Researcher: The target is 2,4-dihydroxyhept-2-ene-1,7-dioic acid aldolase from Pseudomonadales: MRPRRKPVQPRARRCASKEASLKASPEHGSEFLTLAANTTVVTENPSRLINRLCKHWGHKFPVRHDEREGEIQLGIGHCRLAVVEAGLEVSVAGESAEQLQQLQQVVADHLKRMASDEILDFSWRP

The starting binder is an antibody Fv: VH: QVQLVQSGAEVKKPGASVKVSCKAFGYTFTDYIIHWVRQAPGQGLEWVGWIVPNSGNTNYAQKFQGRVTMTRDTSISTAYMELSRLRSDDTAVYYCAREDLFSDAMVIWGQGTMVTVSS VL: DIQMTQSPSSVSASVGDRVTIACRASESISSYLNWYQQRPGKAPQLLIYAASKLQSGVPSRFSGSGSGTDFTLTINSLQPEDFATYYCQQDFLPPLTFGGGTKLEIK

The two are predicted to dock like this:
Amino acid sequence: MRPRRKPVQPRARRCASKEASLKASPEHGSEFLTLAANTTVVTENPSRLINRLCKHWGHKFPVRHDEREGEIQLGIGHCRLAVVEAGLEVSVAGESAEQLQQLQQVVADHLKRMASDEILDFSWRP
Amino acid sequence: QVQLVQSGAEVKKPGASVKVSCKAFGYTFTDYIIHWVRQAPGQGLEWVGWIVPNSGNTNYAQKFQGRVTMTRDTSISTAYMELSRLRSDDTAVYYCAREDLFSDAMVIWGQGTMVTVSS
Amino acid sequence: DIQMTQSPSSVSASVGDRVTIACRASESISSYLNWYQQRPGKAPQLLIYAASKLQSGVPSRFSGSGSGTDFTLTINSLQPEDFATYYCQQDFLPPLTFGGGTKLEIK
Repeated sequence: MRPRRKPVQPRARRCASKEASLKASPEHGSEFLTLAANTTVVTENPSRLINRLCKHWGHKFPVRHDEREGEIQLGIGHCRLAVVEAGLEVSVAGESAEQLQQLQQVVADHLKRMASDEILDFSWRP
Repeated sequence: QVQLVQSGAEVKKPGASVKVSCKAFGYTFTDYIIHWVRQAPGQGLEWVGWIVPNSGNTNYAQKFQGRVTMTRDTSISTAYMELSRLRSDDTAVYYCAREDLFSDAMVIWGQGTMVTVSS
Repeated sequence: DIQMTQSPSSVSASVGDRVTIACRASESISSYLNWYQQRPGKAPQLLIYAASKLQSGVPSRFSGSGSGTDFTLTINSLQPEDFATYYCQQDFLPPLTFGGGTKLEIK
């Protein structure tokens, strides 16, 4: 192991909110992402929403997905999508409360755009 | 304040190359995609491509593939667009623009760089 | 590639008029449609995103509608400062594409 430098969290001004790009990595887990929120979205076709969102963002960001799961490395944090019994489980993680709130808004809005005939409800929880 | 400032006007001969810079101020450069859009005199807007500053990944319109290269230097918060093998119909104003993550739209625009290609 | 067809290419109208500009995508783009205003000699400015959402600072006389392939920008109660060229643009999939523009001239 390399010398354990402090988790690469600190910027000079805001030690608690470091490096979005280092923070959101599905391959690294989320050791640097301390704030998360989740919602279960009732939908008739969760796989379609995963596919459409991941295709849209896959041109811009690192994405991997299949019929049951999606992972997106947004510039401001991380988004995971999974098919569950009730529909779609959506998870977002960011380094700051501001980034987390922005992730919640961005992801919910984009899913709503992909489901134009279906009303999606989002109730975010830690 | 958030802004994009571009390099100055360029005059080139056919066959040359041009490299336009776009320096970002007031935000975290690596968080947002930078687009390049051009406009020939009296004509409409034409998308050239984008760069994702964090990764350096690019996407180019097919008509520029093989002639355009978009790069960035994250240490100075600057994006670049280089267009090679210039011809007279490349004469245009070239804009950089920052994409807003929420809207997906190009919200912050540079002032534009006039590139003139003439014999 | 997704082609955007914009009509009319130009329109003349009087202050106070209601103007509509149409934009059609060659395939469905859901609501991933933006409208820009460009005044002579200036960079474009965003008016409408996501087909119908008004950008911050844009007057409420501007509105957008549509989804799928057919979209409309409406300017209610036209003002002198609305003399400009208007572009629709899709951002559903690359390559991103603009309509050909609609030049609005005030009589």

Where does it sit?

Modeller: Every complex here is modelled, and every outcome is a prediction rather than a measurement. Binder residues carry H: or L: for the heavy or light chain, target residues have no prefix, and numbering is sequential along each chain.

The site spans two helical stretches. On one, H:Trp50 lies against His59 and Lys60, and H:Glu99 and H:Asp104 form salt bridges with Lys60. On the other, CDR-H3 covers Val106, while L:Tyr32 meets His110, Arg113 and Met114.

Researcher: The first round pairs H:Phe102Tyr with L:Asp91Gln. What happens?

Modeller: The phenylalanine rests on Gln105, Val106 and Asp109, its backbone hydrogen-bonded to Arg113; the aspartate grazes His56. The pair scores far above the start and is carried forward. The tyrosine keeps those contacts, and His110 trades its hydrogen bond with H:Asp104 for bonds to L:Tyr32 and the backbones of H:Leu101 and H:Tyr102. The glutamine makes little contact. CDR-H3 may be better seated, though neither substitution can be credited alone.

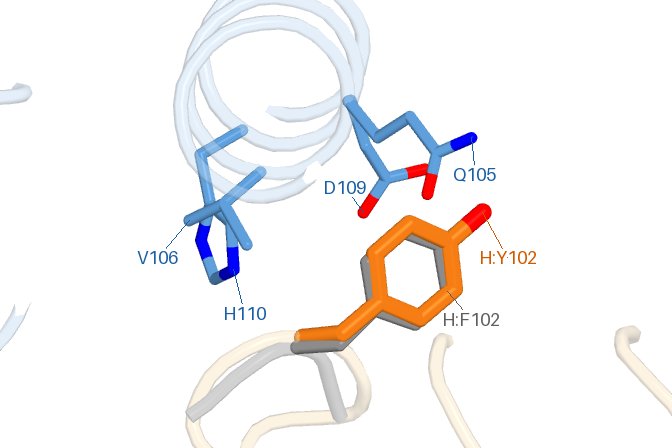
H:Phe102Tyr, with the old side chain gray, the new one orange, and target Gln105, Val106, Asp109 and His110 blue. Only one of the repeated predictions is pictured each time, with dashes for its possible hydrogen bonds; the text goes by what most predictions agree on, which may be fewer bonds.

Researcher: What about H:Tyr102Phe with H:Asp104Gly?

Modeller: The tyrosine lies over Val106 and its neighbours, while the aspartate bonds to His56 and Lys60. This variant is far inferior by the score to the best design so far. The pose shifts, glycine makes no lasting contact, and the backbone bonds to His110 disappear. Glycine may loosen the loop, but the reversion could also contribute.

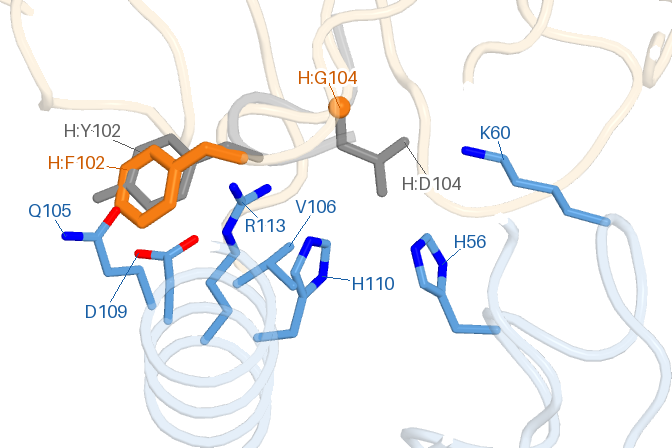
H:Tyr102Phe and H:Asp104Gly beside target His56, Lys60, Val106, His110 and Arg113.

Researcher: And H:Asp31Asn with H:Glu99Asn?

Modeller: The aspartate has no stable target partner, and the glutamate pairs with Lys60. The change is predicted to be harmless, but offers no gain and is not kept. H:Asn31 brushes Gly75 and Ile76, and H:Asn99 hardly reaches Lys60. That salt bridge seems dispensable here, perhaps because H:Asp104 supplies another.

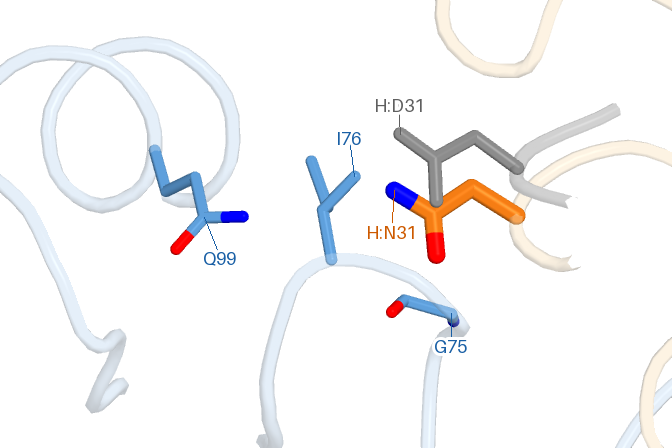
H:Asp31Asn with target Gly75, Ile76 and Gln99.

Researcher: What does H:Ser55Asn do?

Modeller: This CDR-H2 serine has no persistent contact with the target. Replacing it is predicted to weaken binding greatly. The asparagine skims Pro62, the binder moves, and His110 loses its bonds to H:Leu101, H:Tyr102 and L:Tyr32. Those losses may explain the drop, though the contacts do not show why the pose changes.

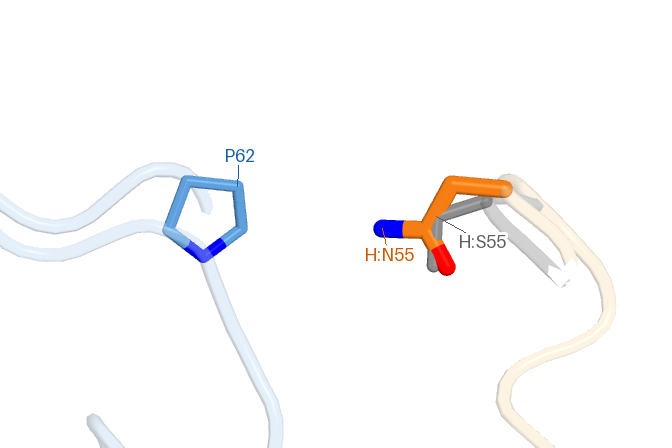
H:Ser55Asn near target Pro62, with the old binder laid onto the new pose.

Researcher: How about L:Leu93Trp with L:Pro94Leu?

Modeller: In CDR-L3, the leucine leans on Lys55 and the proline on His59. The pair scores far below the best design so far. No reliable pose emerges, so I can only suggest that tryptophan is too bulky or that the loop needs proline's rigidity.

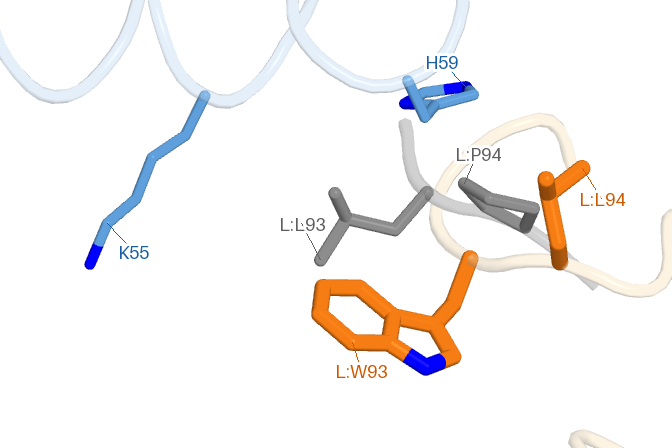
L:Leu93Trp and L:Pro94Leu with target Lys55 and His59.

Researcher: And H:Leu101Asp with L:Leu93Phe?

Modeller: H:Leu101 sits among Trp57, Phe61, Ile76 and Val106, and L:Leu93 touches Lys55. The combination is predicted to be very harmful, and the binder cannot be placed with confidence. Putting a charge in that hydrophobic patch is a plausible cost, although the phenylalanine may share the blame.

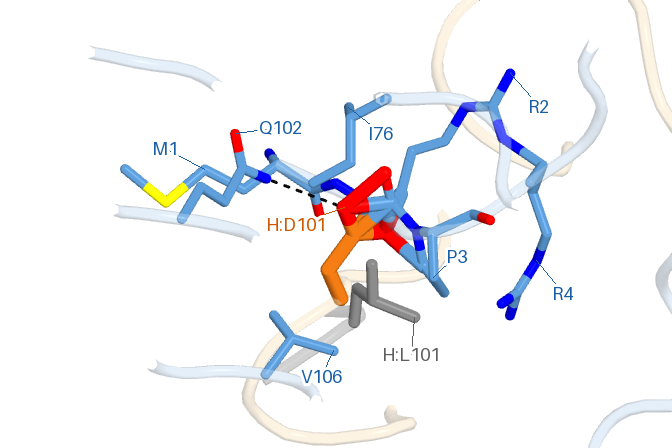
H:Leu101Asp with target Ile76, Gln102, Val106 and Met1 through Arg4.

Researcher: What follows from H:Trp50Asp with H:Leu101Asn?

Modeller: The tryptophan covers His59 and Lys60, and the leucine occupies that same patch. The result is far inferior by the score, with an uncertain pose. Both substitutions exchange hydrophobic surface for small polar groups, so lost packing is a likely cause.

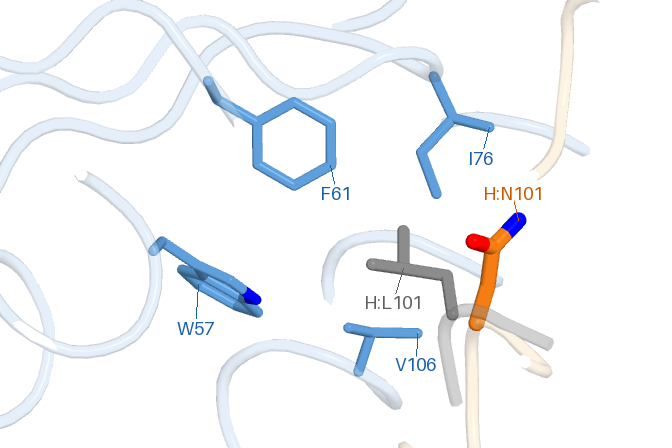
H:Leu101Asn with target Trp57, Phe61, Ile76 and Val106.

Researcher: What about H:Tyr102Ser alone?

Modeller: The tyrosine lies along Gln105, Val106 and Asp109. Serine is predicted to weaken binding. It only grazes Val106, His110 and Arg113, and the salt bridge from L:Lys53 to Asp109 goes too. It is probably too small to replace the ring.

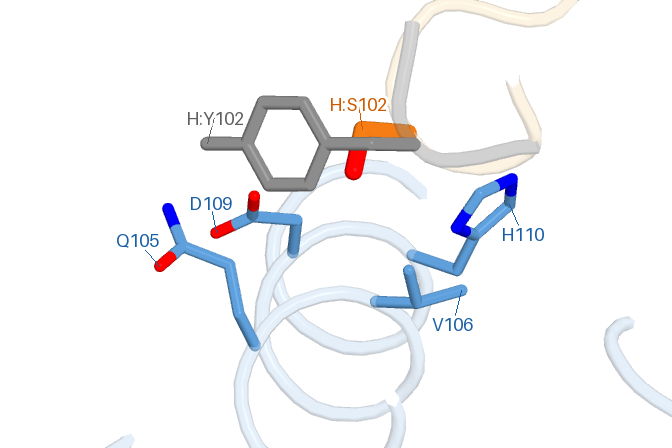
H:Tyr102Ser with target Gln105, Val106, Asp109 and His110.

Researcher: And H:Val52Ile?

Modeller: This CDR-H2 valine just reaches Lys60. Isoleucine is superior by the score and joins the first round's substitutions. It settles against Lys60, although H:Leu101 loses contact with Trp57. The extra carbon probably fills space beside the lysine's aliphatic stem.

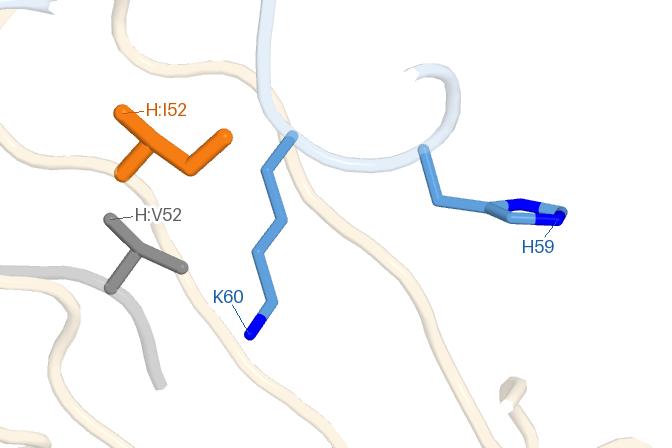
H:Val52Ile with target His59 and Lys60.

Researcher: How does H:Asp104Asn with H:Met106Asp fare?

Modeller: H:Asp104 bonds to His56 and Lys60 and touches His110; the methionine has no steady target partner. The pair is predicted to strengthen binding, and both substitutions are kept. H:Asn104 hydrogen-bonds to Arg113, while H:Asp106 makes no lasting target contact.

The pose also changes. H:Leu101 leaves Ile76 and Val106, H:Tyr102 reaches Phe61 and Leu74, and H:Asn57 bonds to the backbone of His59. The gain may come from the tyrosine entering the hydrophobic patch, but which substitution drives this is unresolved.

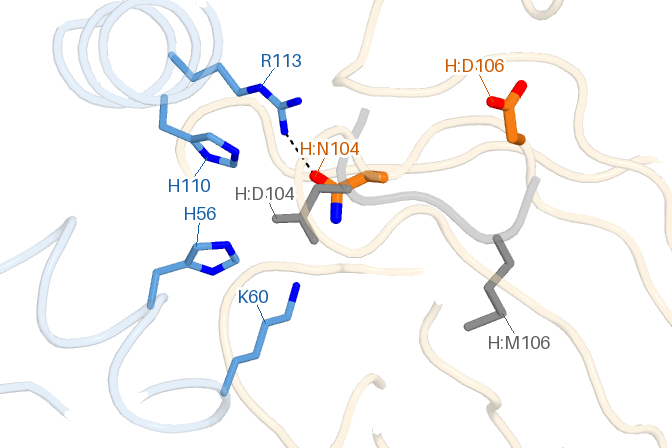
H:Asp104Asn and H:Met106Asp with target His56, Lys60, His110 and Arg113.

Researcher: What does H:Leu101Asp do in this setting?

Modeller: The leucine now touches Phe61 and bonds through its backbone to Lys60. The substitution is predicted to be very harmful. Aspartate forms a salt bridge with Lys60, but gives up Phe61, and the pose shifts, with H:Asn57 losing its bond to His59. The charge pair apparently cannot repay those losses.

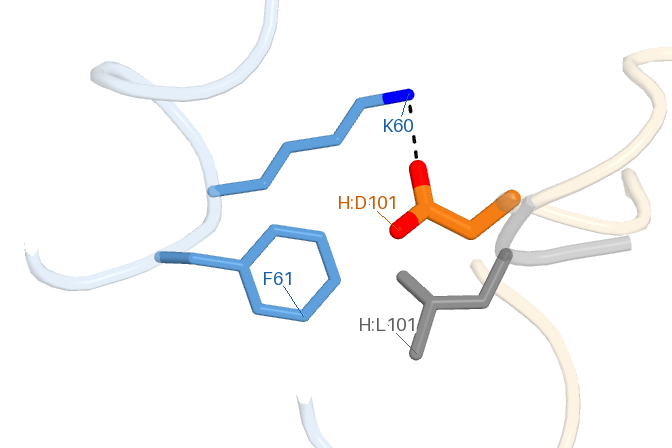
H:Leu101Asp with target Lys60 and Phe61.

Researcher: And L:Phe92Gln with L:Pro94Tyr?

Modeller: The phenylalanine lies against Arg52 and His56, and the proline against His59. This variant scores below the best design so far. Glutamine retains a backbone bond to His56 but loses the ring's packing, while tyrosine contacts His59 and Lys60. Hydrogen bonds elsewhere rearrange. Either lost aromatic contact or an altered loop shape could be responsible.

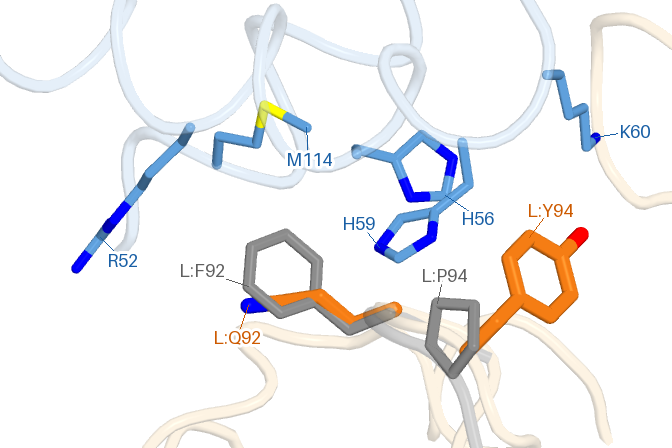
L:Phe92Gln and L:Pro94Tyr with target Arg52, His56, His59 and Lys60.

Researcher: What about H:Tyr102Lys with L:Ser30Arg?

Modeller: The tyrosine nestles among Phe61, Leu74, Ile76 and Val106 and hydrogen-bonds to the backbones of Gly75 and Ile76. The CDR-L1 serine bonds to Arg52. The pair is predicted to weaken binding greatly and yields no dependable pose. Lysine may suit the hydrophobic patch poorly, and arginine may repel Arg52.

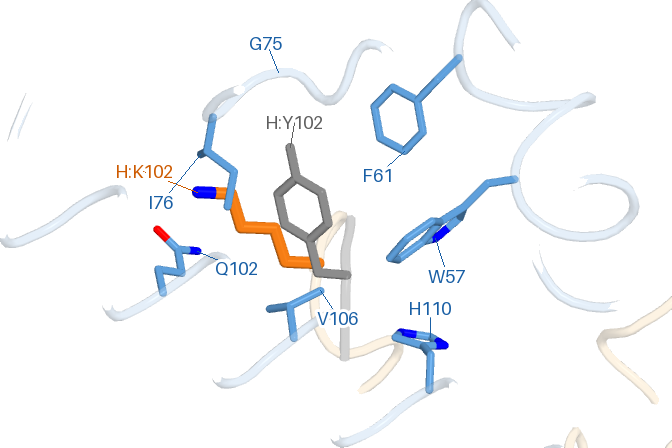
H:Tyr102Lys laid onto the earlier design's pose, with target Phe61, Gly75, Ile76 and Val106.

Researcher: And H:Tyr102Ser on the present design?

Modeller: The tyrosine starts with those same contacts, including a backbone bond to His110. Serine scores far below it, a larger penalty than before, and the binder's placement becomes uncertain. This suggests that the tyrosine carries more of the interface in its new location.

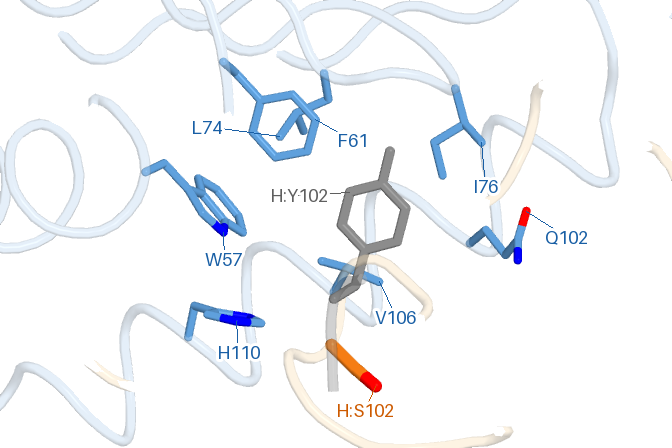
H:Tyr102Ser with target Trp57, Phe61, Leu74, Ile76 and Val106.

Researcher: Which design is best overall?

Modeller: The one combining H:Val52Ile, H:Phe102Tyr, H:Asp104Asn, H:Met106Asp and L:Asp91Gln. It scores far above the start, with a confidently predicted interface: VH: QVQLVQSGAEVKKPGASVKVSCKAFGYTFTDYIIHWVRQAPGQGLEWVGWIIPNSGNTNYAQKFQGRVTMTRDTSISTAYMELSRLRSDDTAVYYCAREDLYSNADVIWGQGTMVTVSS VL: DIQMTQSPSSVSASVGDRVTIACRASESISSYLNWYQQRPGKAPQLLIYAASKLQSGVPSRFSGSGSGTDFTLTINSLQPEDFATYYCQQQFLPPLTFGGGTKLEIK

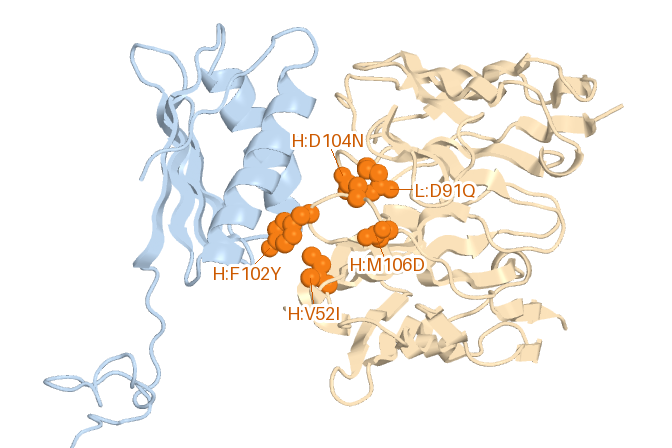
The whole final complex, with the target pale blue, the binder pale orange and side chains that differ from the start as orange spheres.

Researcher: What does this target want from a binder?

Modeller: The predictions favor a tyrosine at H:102, with its ring against Phe61, Leu74, Ile76 and Val106 and its hydroxyl reaching the target backbone. They favor a hydrophobic leucine at H:101, and isoleucine over valine at H:52, joining H:Trp50 around Lys60.

Evidence from paired substitutions is less specific. It supports keeping aromatics at H:50 and L:92, leucine and proline at L:93 and L:94, and a small polar residue at L:30 facing Arg52. It also supports a hydrogen-bonding side chain at H:104, with asparagine favored alongside H:Asp106.

The predictions argue against charged or small residues in the hydrophobic patch, glycine at H:104, and asparagine at H:55, even though the serine there has no steady contact. Overall, they favor close packing around Lys60 over additional salt bridges to it.